Tuning a minibinder against a bacterial acyl-CoA thioesterase

The target was a bacterial acyl-CoA thioesterase with this sequence: MSAMEPALTLWMGPGDASAAGNVHGGVVLRLIDEAAGLAAIRFARMRVATAAVDSMSFRTPVYVGELLSLNSRVNQVWNTSLETEVEAWAESPVSRERRLVATAFLTMVALDDEARPAQLPPFEDGDPEIMAAADARREQRLAER

The starting minibinder had this sequence: SEELKKEIKEVVEEIEKNGKMSYFYKLSELLDKMGVDFFSLLGKEEQNIKSFLKKVKKFLESI

Computed backbone of the complex, before any changes:
Amino acid sequence: MSAMEPALTLWMGPGDASAAGNVHGGVVLRLIDEAAGLAAIRFARMRVATAAVDSMSFRTPVYVGELLSLNSRVNQVWNTSLETEVEAWAESPVSRERRLVATAFLTMVALDDEARPAQLPPFEDGDPEIMAAADARREQRLAER
Amino acid sequence: SEELKKEIKEVVEEIEKNGKMSYFYKLSELLDKMGVDFFSLLGKEEQNIKSFLKKVKKFLESI
């Protein structure tokens, strides 16, 4: 079964942050989207686009000087769409203490060369419990529409 | 500032209707223009999208 895999690791600098020292939330959002896209591309081996942010939990700010690590995983695959999960962790490089900054579930769509939805390969190695939870999130999202 | 409030309200409504990432980027950008970082509205508690958007709305009412 698959564990979360490393997607991105960055040492947050002054260019990523406001004068108060907090990394801009938009930077963290962009990195989450990129980490989700990487997991999706690695599985699909084709272009992907983010169709939706299905849920996101925010915990704490990230500060200049911290190491931000994003891990991601494909949770479930449907015909032309899939769910990725992302965890973002901040770490002080001095103390090595880590904390969870954010988690997210995103729906990604596979695209052909003409930017139309394309069929995804089969998802043969998924964890049944993770897949069932993803199905439930999708059903809840569709019901709320 | 009133124009910016209006833009933020419109983006919040779009996020409530659909979860496109582009609207989250826009929300972060607009909040930055008001001097508010996206994550500074979290406080110390975990927030899902729905509860976070309620905090944004409440923040707009306070100014």
């Amino acid at each position: 079964m698959s564990a979360m895999e490393p997607a991105l690791t960055l040492w947050m600098g002054p260019g990523d942050a406001s004068a108060a020292g907090n990394v801009h939330g938009g930077v963290v959002l962009r990195l989450i989207d990129e980490a989700a896209g990487l997991a999706a591309i690695r599985f699909a081996r084709m272009r992907v686009a983010t169709a939706a942010v299905d849920s996101m939990s925010f915990r704490t700010p990230v500060y200049v000087g911290e190491l931000l690590s994003l891990n991601s995983r494909v949770n479930q695959v449907w015909n032309t769409s899939l769910e990725t999960e992302v965890e973002a962790w901040a770490e002080s490089p001095v103390s090595r203490e880590r904390r969870l900054v954010a988690t997210a579930f995103l729906t990604m769509v596979a695209l052909d060369d003409e930017a139309r939805p394309a069929q995804l390969p089969p998802f043969e190695d998924g964890d049944p419990e993770i897949m069932a939870a993803a199905d439930a999130r999708r059903e809840q999202r569709l019901a709320e529409r | 500032s009133e124009e910016l409030k209006k833009e933020i309200k419109e983006v919040v409504e779009e996020i409530e209707k659909n979860g496109k990432m582009s609207y989250f980027y826009k929300l972060s950008e607009l909040l930055d223009k008001m001097g508010v970082d996206f994550f500074s509205l979290l406080g110390k508690e975990e927030q899902n999208i729905k509860s976070f958007l309620k905090k944004v709305k409440k923040f707009l009412e306070s100014i």

All structures and binding effects described here were computed, not measured.

The first variant made two replacements in the binder, Phe24Trp in helix 2 and Asp37Glu in the following loop. Phe24 had rested on target Val53, while Asp37 touched target His24 and hydrogen-bonded to the backbone of target Gly25. With both swapped in, the binder was predicted to bind much like the starting design, which remained the reference, the best design so far. Trp24 also reached target Phe58, and Glu37 turned to target Ser18 and Asn22, so gains and losses may have cancelled.

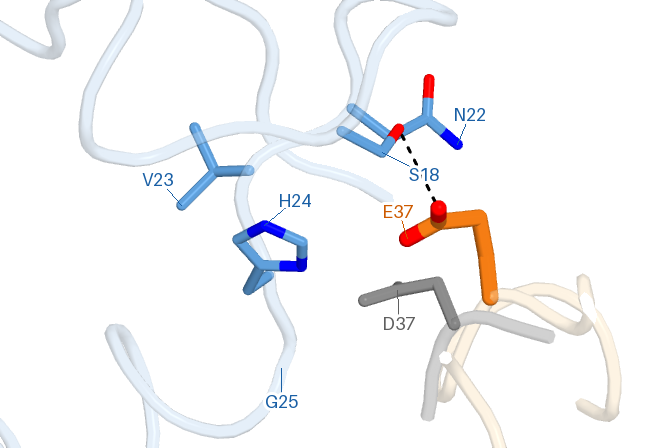
Asp37Glu, with the old side chain gray, the new one orange, and target residues including Ser18, Asn22 and His24 blue. These views use one predicted model apiece and draw its polar contacts as dashes; a bond that most other predictions lack is treated as absent in the text.

Next came Phe39Leu in helix 3, where the ring had lain against target Gly25, Val28, Phe58, Pro61 and Val101. This form gripped the target about as tightly in the model. Leucine kept Gly25, Val28 and Phe58, suggesting that a smaller hydrophobic group sufficed.

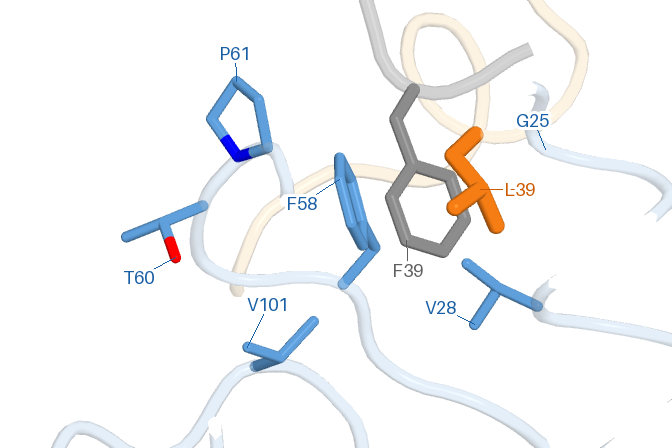
Phe39Leu beside target Gly25, Val28 and Phe58.

Phe24Asn replaced the ring on target Val53, and Gly43Leu changed a loop residue that grazed target Arg59. With this pair, predicted affinity fell sharply. No reliable pose emerged, but lost hydrophobic packing or a loop that needed glycine's flexibility could have been responsible.

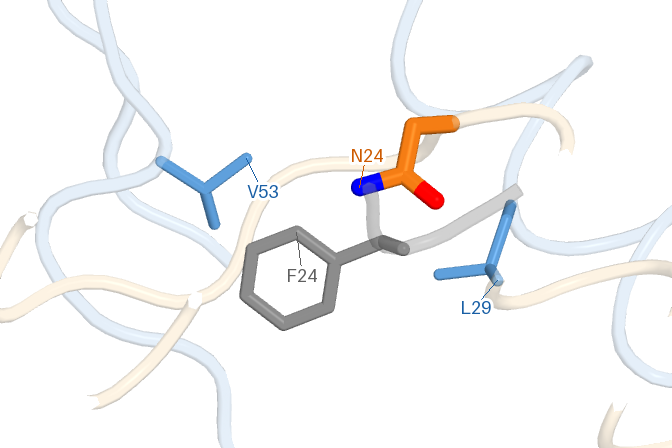
Phe24Asn overlaid on the reference pose, near target Leu29 and Val53.

Another variant combined Phe39Leu with Glu14Gln and Gly19Asn. Glu14, in helix 1, had no steady partner, while Gly19, in a loop, bonded backbone to backbone with target Val53. Computed binding was on par with the reference. Asn19 added packing on target Ala52 and a hydrogen bond to the Val53 backbone, without evident net benefit.

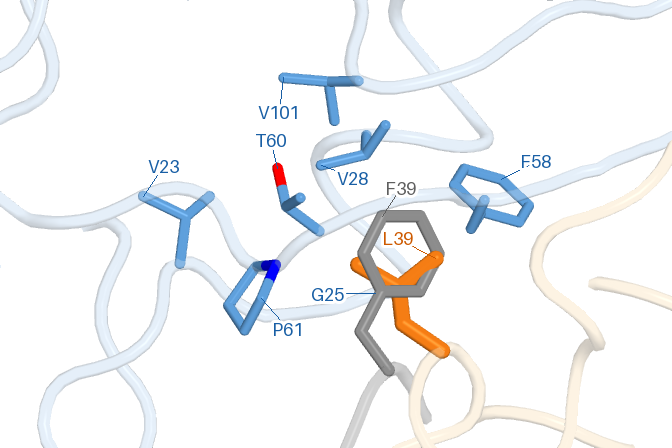
Phe39Leu near target Gly25, Phe58 and Pro61.

Phe39Glu then altered the same helix 3 position, alongside Gln47Phe in the binder's strand, whose backbone had paired with target Phe58. Swapping these in gave a weaker predicted binder. Its placement was uncertain, though burying a charge in that hydrophobic patch would plausibly be costly.

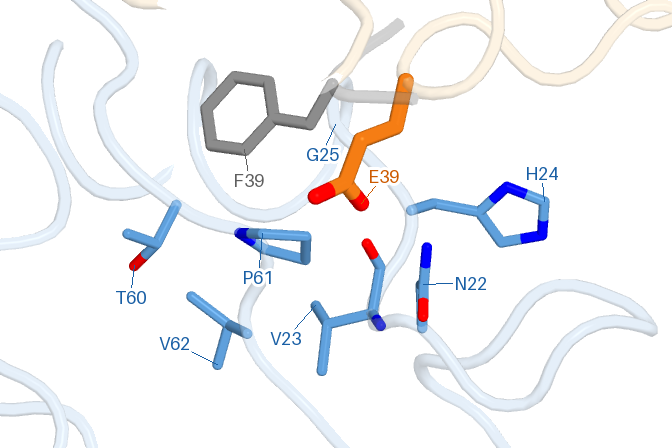
Phe39Glu near target His24, Gly25 and Pro61.

Asp37Gln changed the loop residue beside target His24, and Leu42Tyr a helix 3 residue lying on target Phe58. This form was predicted to grip less tightly. The complex could not be modelled with confidence, so crowding by the larger tyrosine was only a guess.

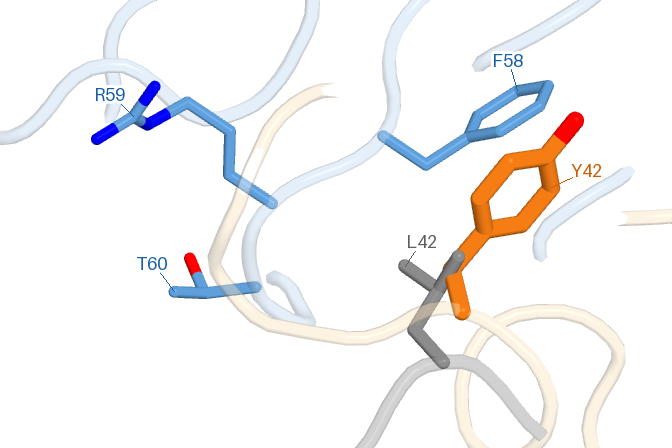
Leu42Tyr overlaid on the reference pose, near target Phe58, Arg59 and Thr60.

Phe39Tyr added a hydroxyl to the ring facing target Val28 and Phe58. With it, predicted affinity stayed about where it was. Tyrosine kept most of the packing, exchanging target Val101 for Thr60, so the site appeared to accept either ring as well as leucine.

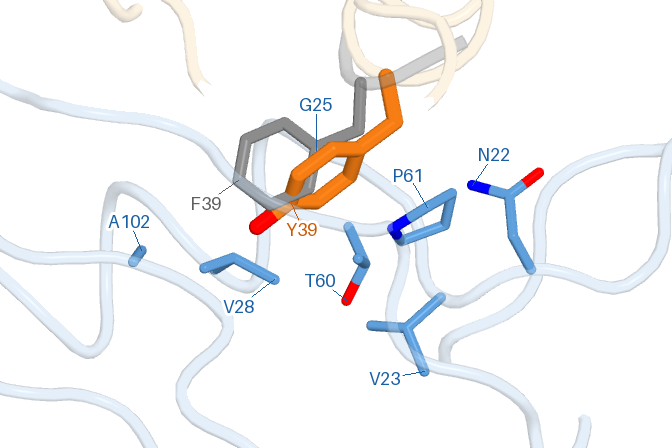
Phe39Tyr among target Val28, Thr60 and Pro61.

Met21Arg and Asp37Tyr came together. Met21, in helix 2, had nestled against target Asp33 and Val53, and Asp37 against target His24. Modelled binding was far worse than the reference's. No trustworthy pose showed why, although arginine may have suited that partly hydrophobic site poorly despite the nearby aspartate.

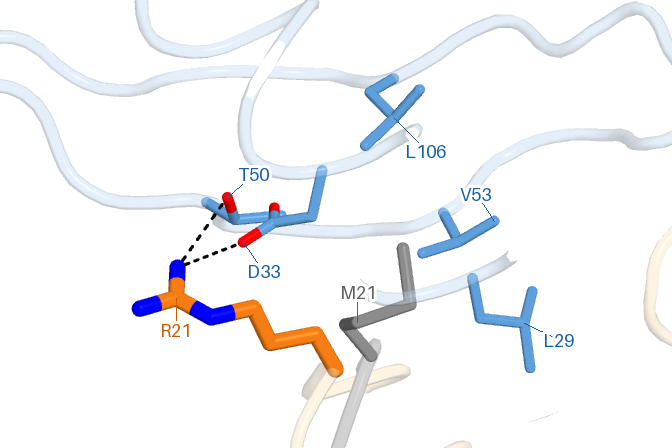
Met21Arg near target Leu29, Asp33 and Val53.

Phe39Leu returned with Tyr25Val. In helix 2, Tyr25 had leaned on target Leu29 and Arg30 and hydrogen-bonded to target Asp33. With these swapped in, the binder ended up stronger in the prediction and became the reference. Val25 touched target Val27 and Arg30, while Leu39 held target Gly25 and Phe58. Since Phe39Leu alone had been neutral, the smaller residue at 25 probably mattered, perhaps by letting the helix settle differently.

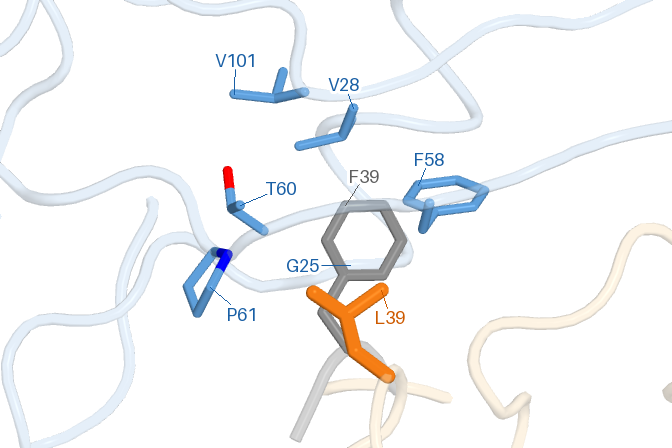
Phe39Leu with target Gly25, Val28 and Phe58.

Asn48Thr changed a strand residue that had rested on target Asp54. This form gripped more tightly in the model and was carried forward. Thr48 only brushed target Val53, Asp54 and Met56, but binder Ser28 gained a hydrogen bond to the backbone of target Gly25, so the benefit may have been indirect.

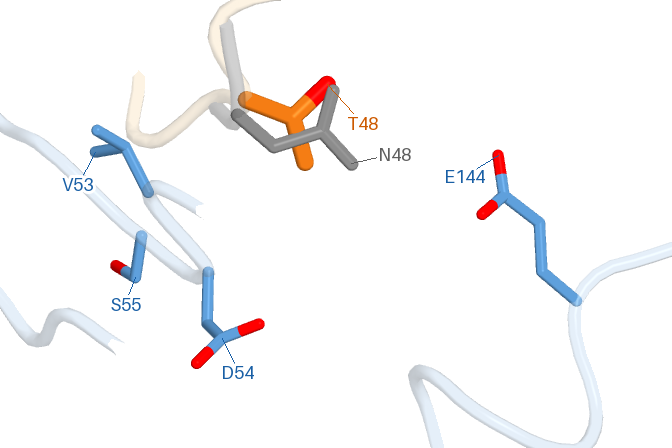
Asn48Thr beside target Val53, Asp54 and Ser55.

Glu7Gln, at a helix 1 position without steady contacts, accompanied Gln47Leu. By now Gln47 paired with the backbone of target Met56 and also packed against that residue. With these replacements, predicted affinity fell. Leu47 kept the backbone bond but lost the packing, and helix 2 contacts rearranged; either might have contributed.

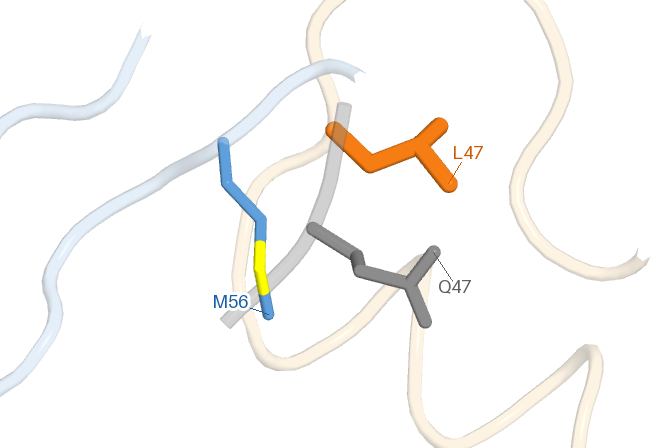
Gln47Leu beside target Met56.

Lys44Ser shortened a loop residue that had skimmed target Ser57, Phe58 and Arg59. Computed binding was worse than the reference's. Ser44 made backbone hydrogen bonds with Ser57 and Phe58, but the pose shifted and helix 2 gave up contacts with target His24, Val27 and Leu29, which perhaps outweighed the gains.

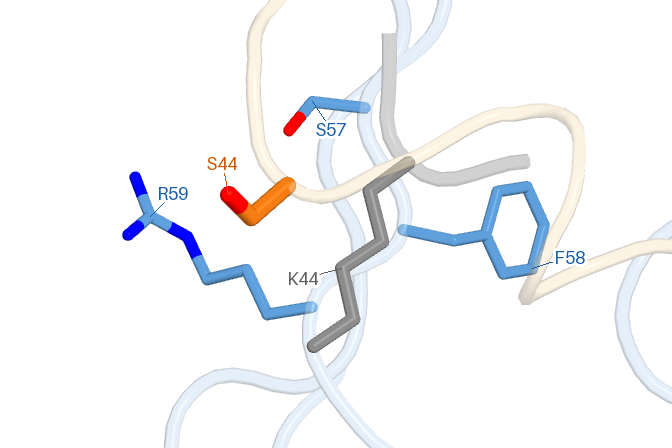
Lys44Ser beside target Ser57, Phe58 and Arg59.

Thr48Ser removed a methyl group from the strand residue lightly touching target Val53, Asp54 and Met56. Swapping it in gave a stronger predicted binder and a new reference. The contacts were essentially unchanged and did not explain the gain.

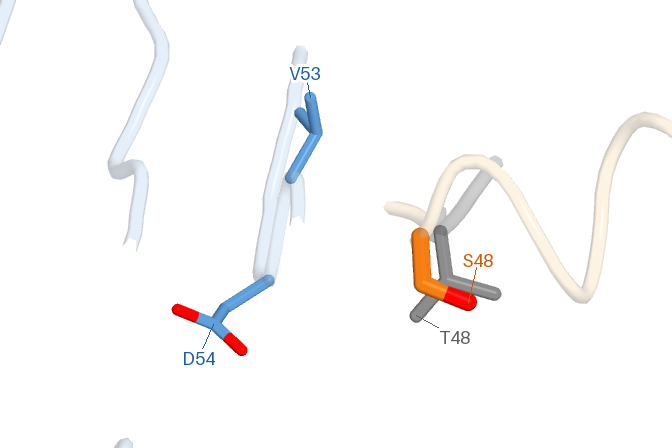
Thr48Ser beside target Val53 and Asp54.

Gly19Asn, Lys44Pro and Ile49Thr were then tried together. Gly19 now lacked a steady partner, Lys44 still only skimmed the target, and Ile49, in helix 4, touched target Leu29, Val53 and Met56 and bonded to the Val53 backbone. This form was predicted to grip more tightly, and all three were kept. Asn19 lay against target Ala52 and Val53, and Pro44 against target Arg59. Both Asn19 and Thr49 hydrogen-bonded to the Val53 backbone, and Thr49 paired backbones with target Asp54. Satisfying the polar edge of the target's strand may have helped, though no single replacement could be credited.

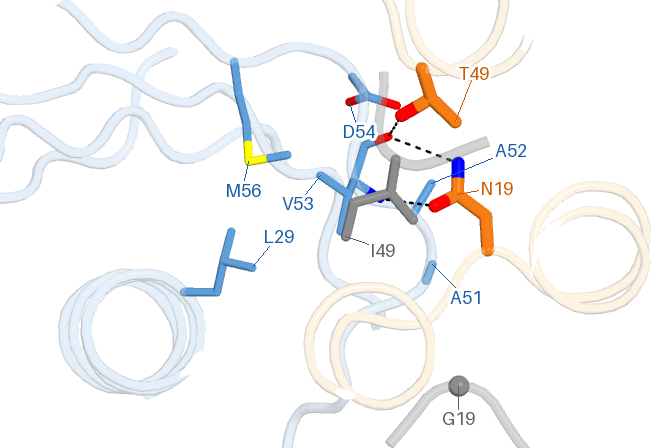
Ile49Thr and Gly19Asn around target Ala52, Val53 and Asp54.

Val25Leu enlarged the helix 2 residue touching target Arg30. With it, modelled affinity fell. Leucine also reached target Leu29, but contacts elsewhere were lost, including binder Asp32's hydrogen bond to target His24. As with the original tyrosine, extra bulk may have hindered the helix's fit.

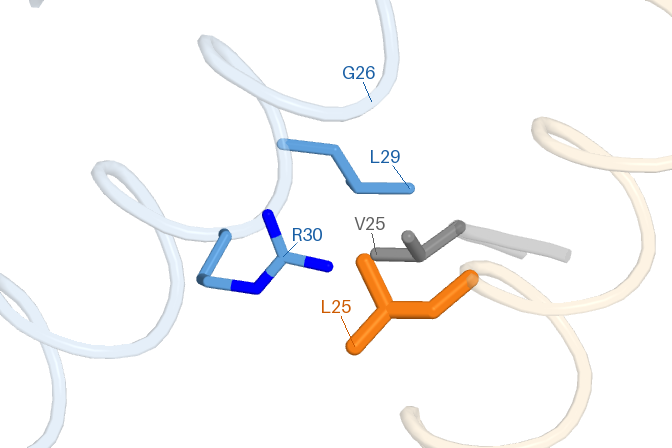
Val25Leu against target Gly26, Leu29 and Arg30.

Phe52Ile in helix 4 and Ile63Val at the binder's tail changed residues that had no steady target contact in the reference. Predicted binding was better, and this variant became the reference. Ile52 met target Met56, and binder Val25 and Leu39 both reached target Leu29. Val63 still lacked a partner, making Ile52 the likelier contributor, though it was not tested alone.

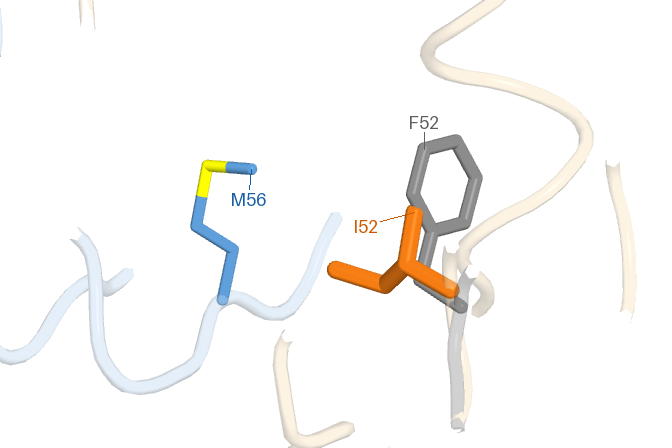
Phe52Ile beside target Met56.

Ser28Arg, Glu29Lys and Leu42Asn followed. In helix 2, Ser28 had hydrogen-bonded to the backbone of target Gly26 and Glu29 had formed a salt bridge with target Arg30, while Leu42 covered target Met56 and Phe58. With these swapped in, the binder ended up far weaker in the prediction. Arg28 lay on target Gly25 and Leu29 without the hydrogen bond, Lys29 lost the salt bridge, and Asn42 traded hydrophobic packing for a bond to the Met56 backbone. Any of these losses could have hurt.

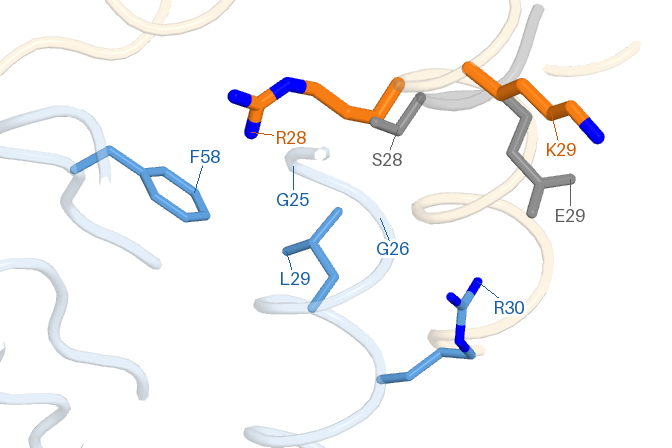
Ser28Arg and Glu29Lys near target Gly26, Leu29 and Arg30.

Asn18Glu in a loop and Lys57Glu in helix 4 replaced binder residues with no lasting target contacts. This form gripped about as tightly in the model, and the reference stood. Neither glutamate engaged the target, which probably explained the indifference.

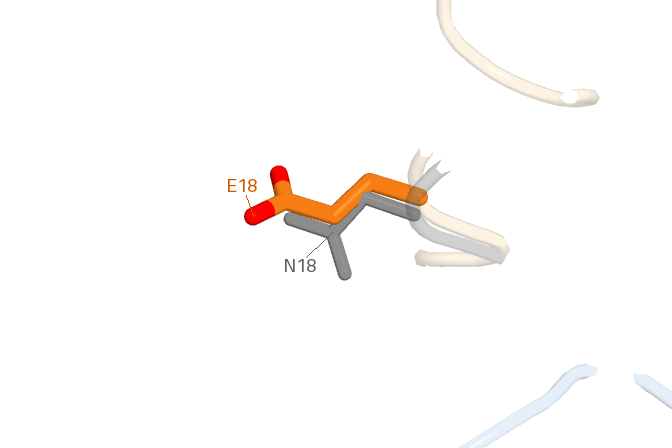
Asn18Glu, with no target residue close enough to draw.

The best design therefore carried Gly19Asn, Tyr25Val, Phe39Leu, Lys44Pro, Asn48Ser, Ile49Thr, Phe52Ile and Ile63Val. It was predicted to bind far better than the start, with a confidently modelled interface. Its sequence was: SEELKKEIKEVVEEIEKNNKMSYFVKLSELLDKMGVDFLSLLGPEEQSTKSILKKVKKFLESV

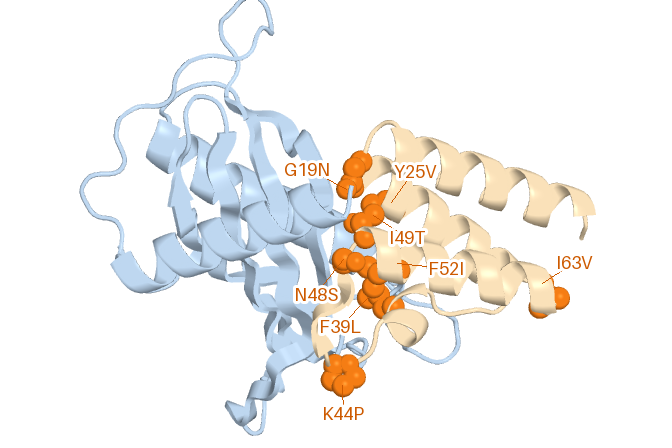
The final complex, with the target pale blue, the binder pale orange, and side chains that differ from the start as orange spheres.

Overall, the predictions favored hydrophobic cover for target Leu29, Val53, Met56 and Phe58, supplied by binder Met21, Phe24, Phe38, Leu39, Leu42 and Ile52. Binder position 25 did best with compact valine, while 39 accepted leucine, phenylalanine or tyrosine. Around that core they favored polar partners: binder Asn19, Gly43, Gln47 and Thr49 bonding to the target strand's backbone, and binder Ser28, Glu29 and Asp32 meeting target Gly26, Arg30 and His24, respectively. Small serine was preferred at binder position 48.

The predictions argued against leucine at binder position 25 and serine at 44, even though each made new contacts. Less certainly, because these came in combinations, they disfavored charged or strongly polar residues at 21, 24, 39 and 42, added bulk at 28, 42 or 43, hydrophobic replacements at 47, and a positive charge facing target Arg30.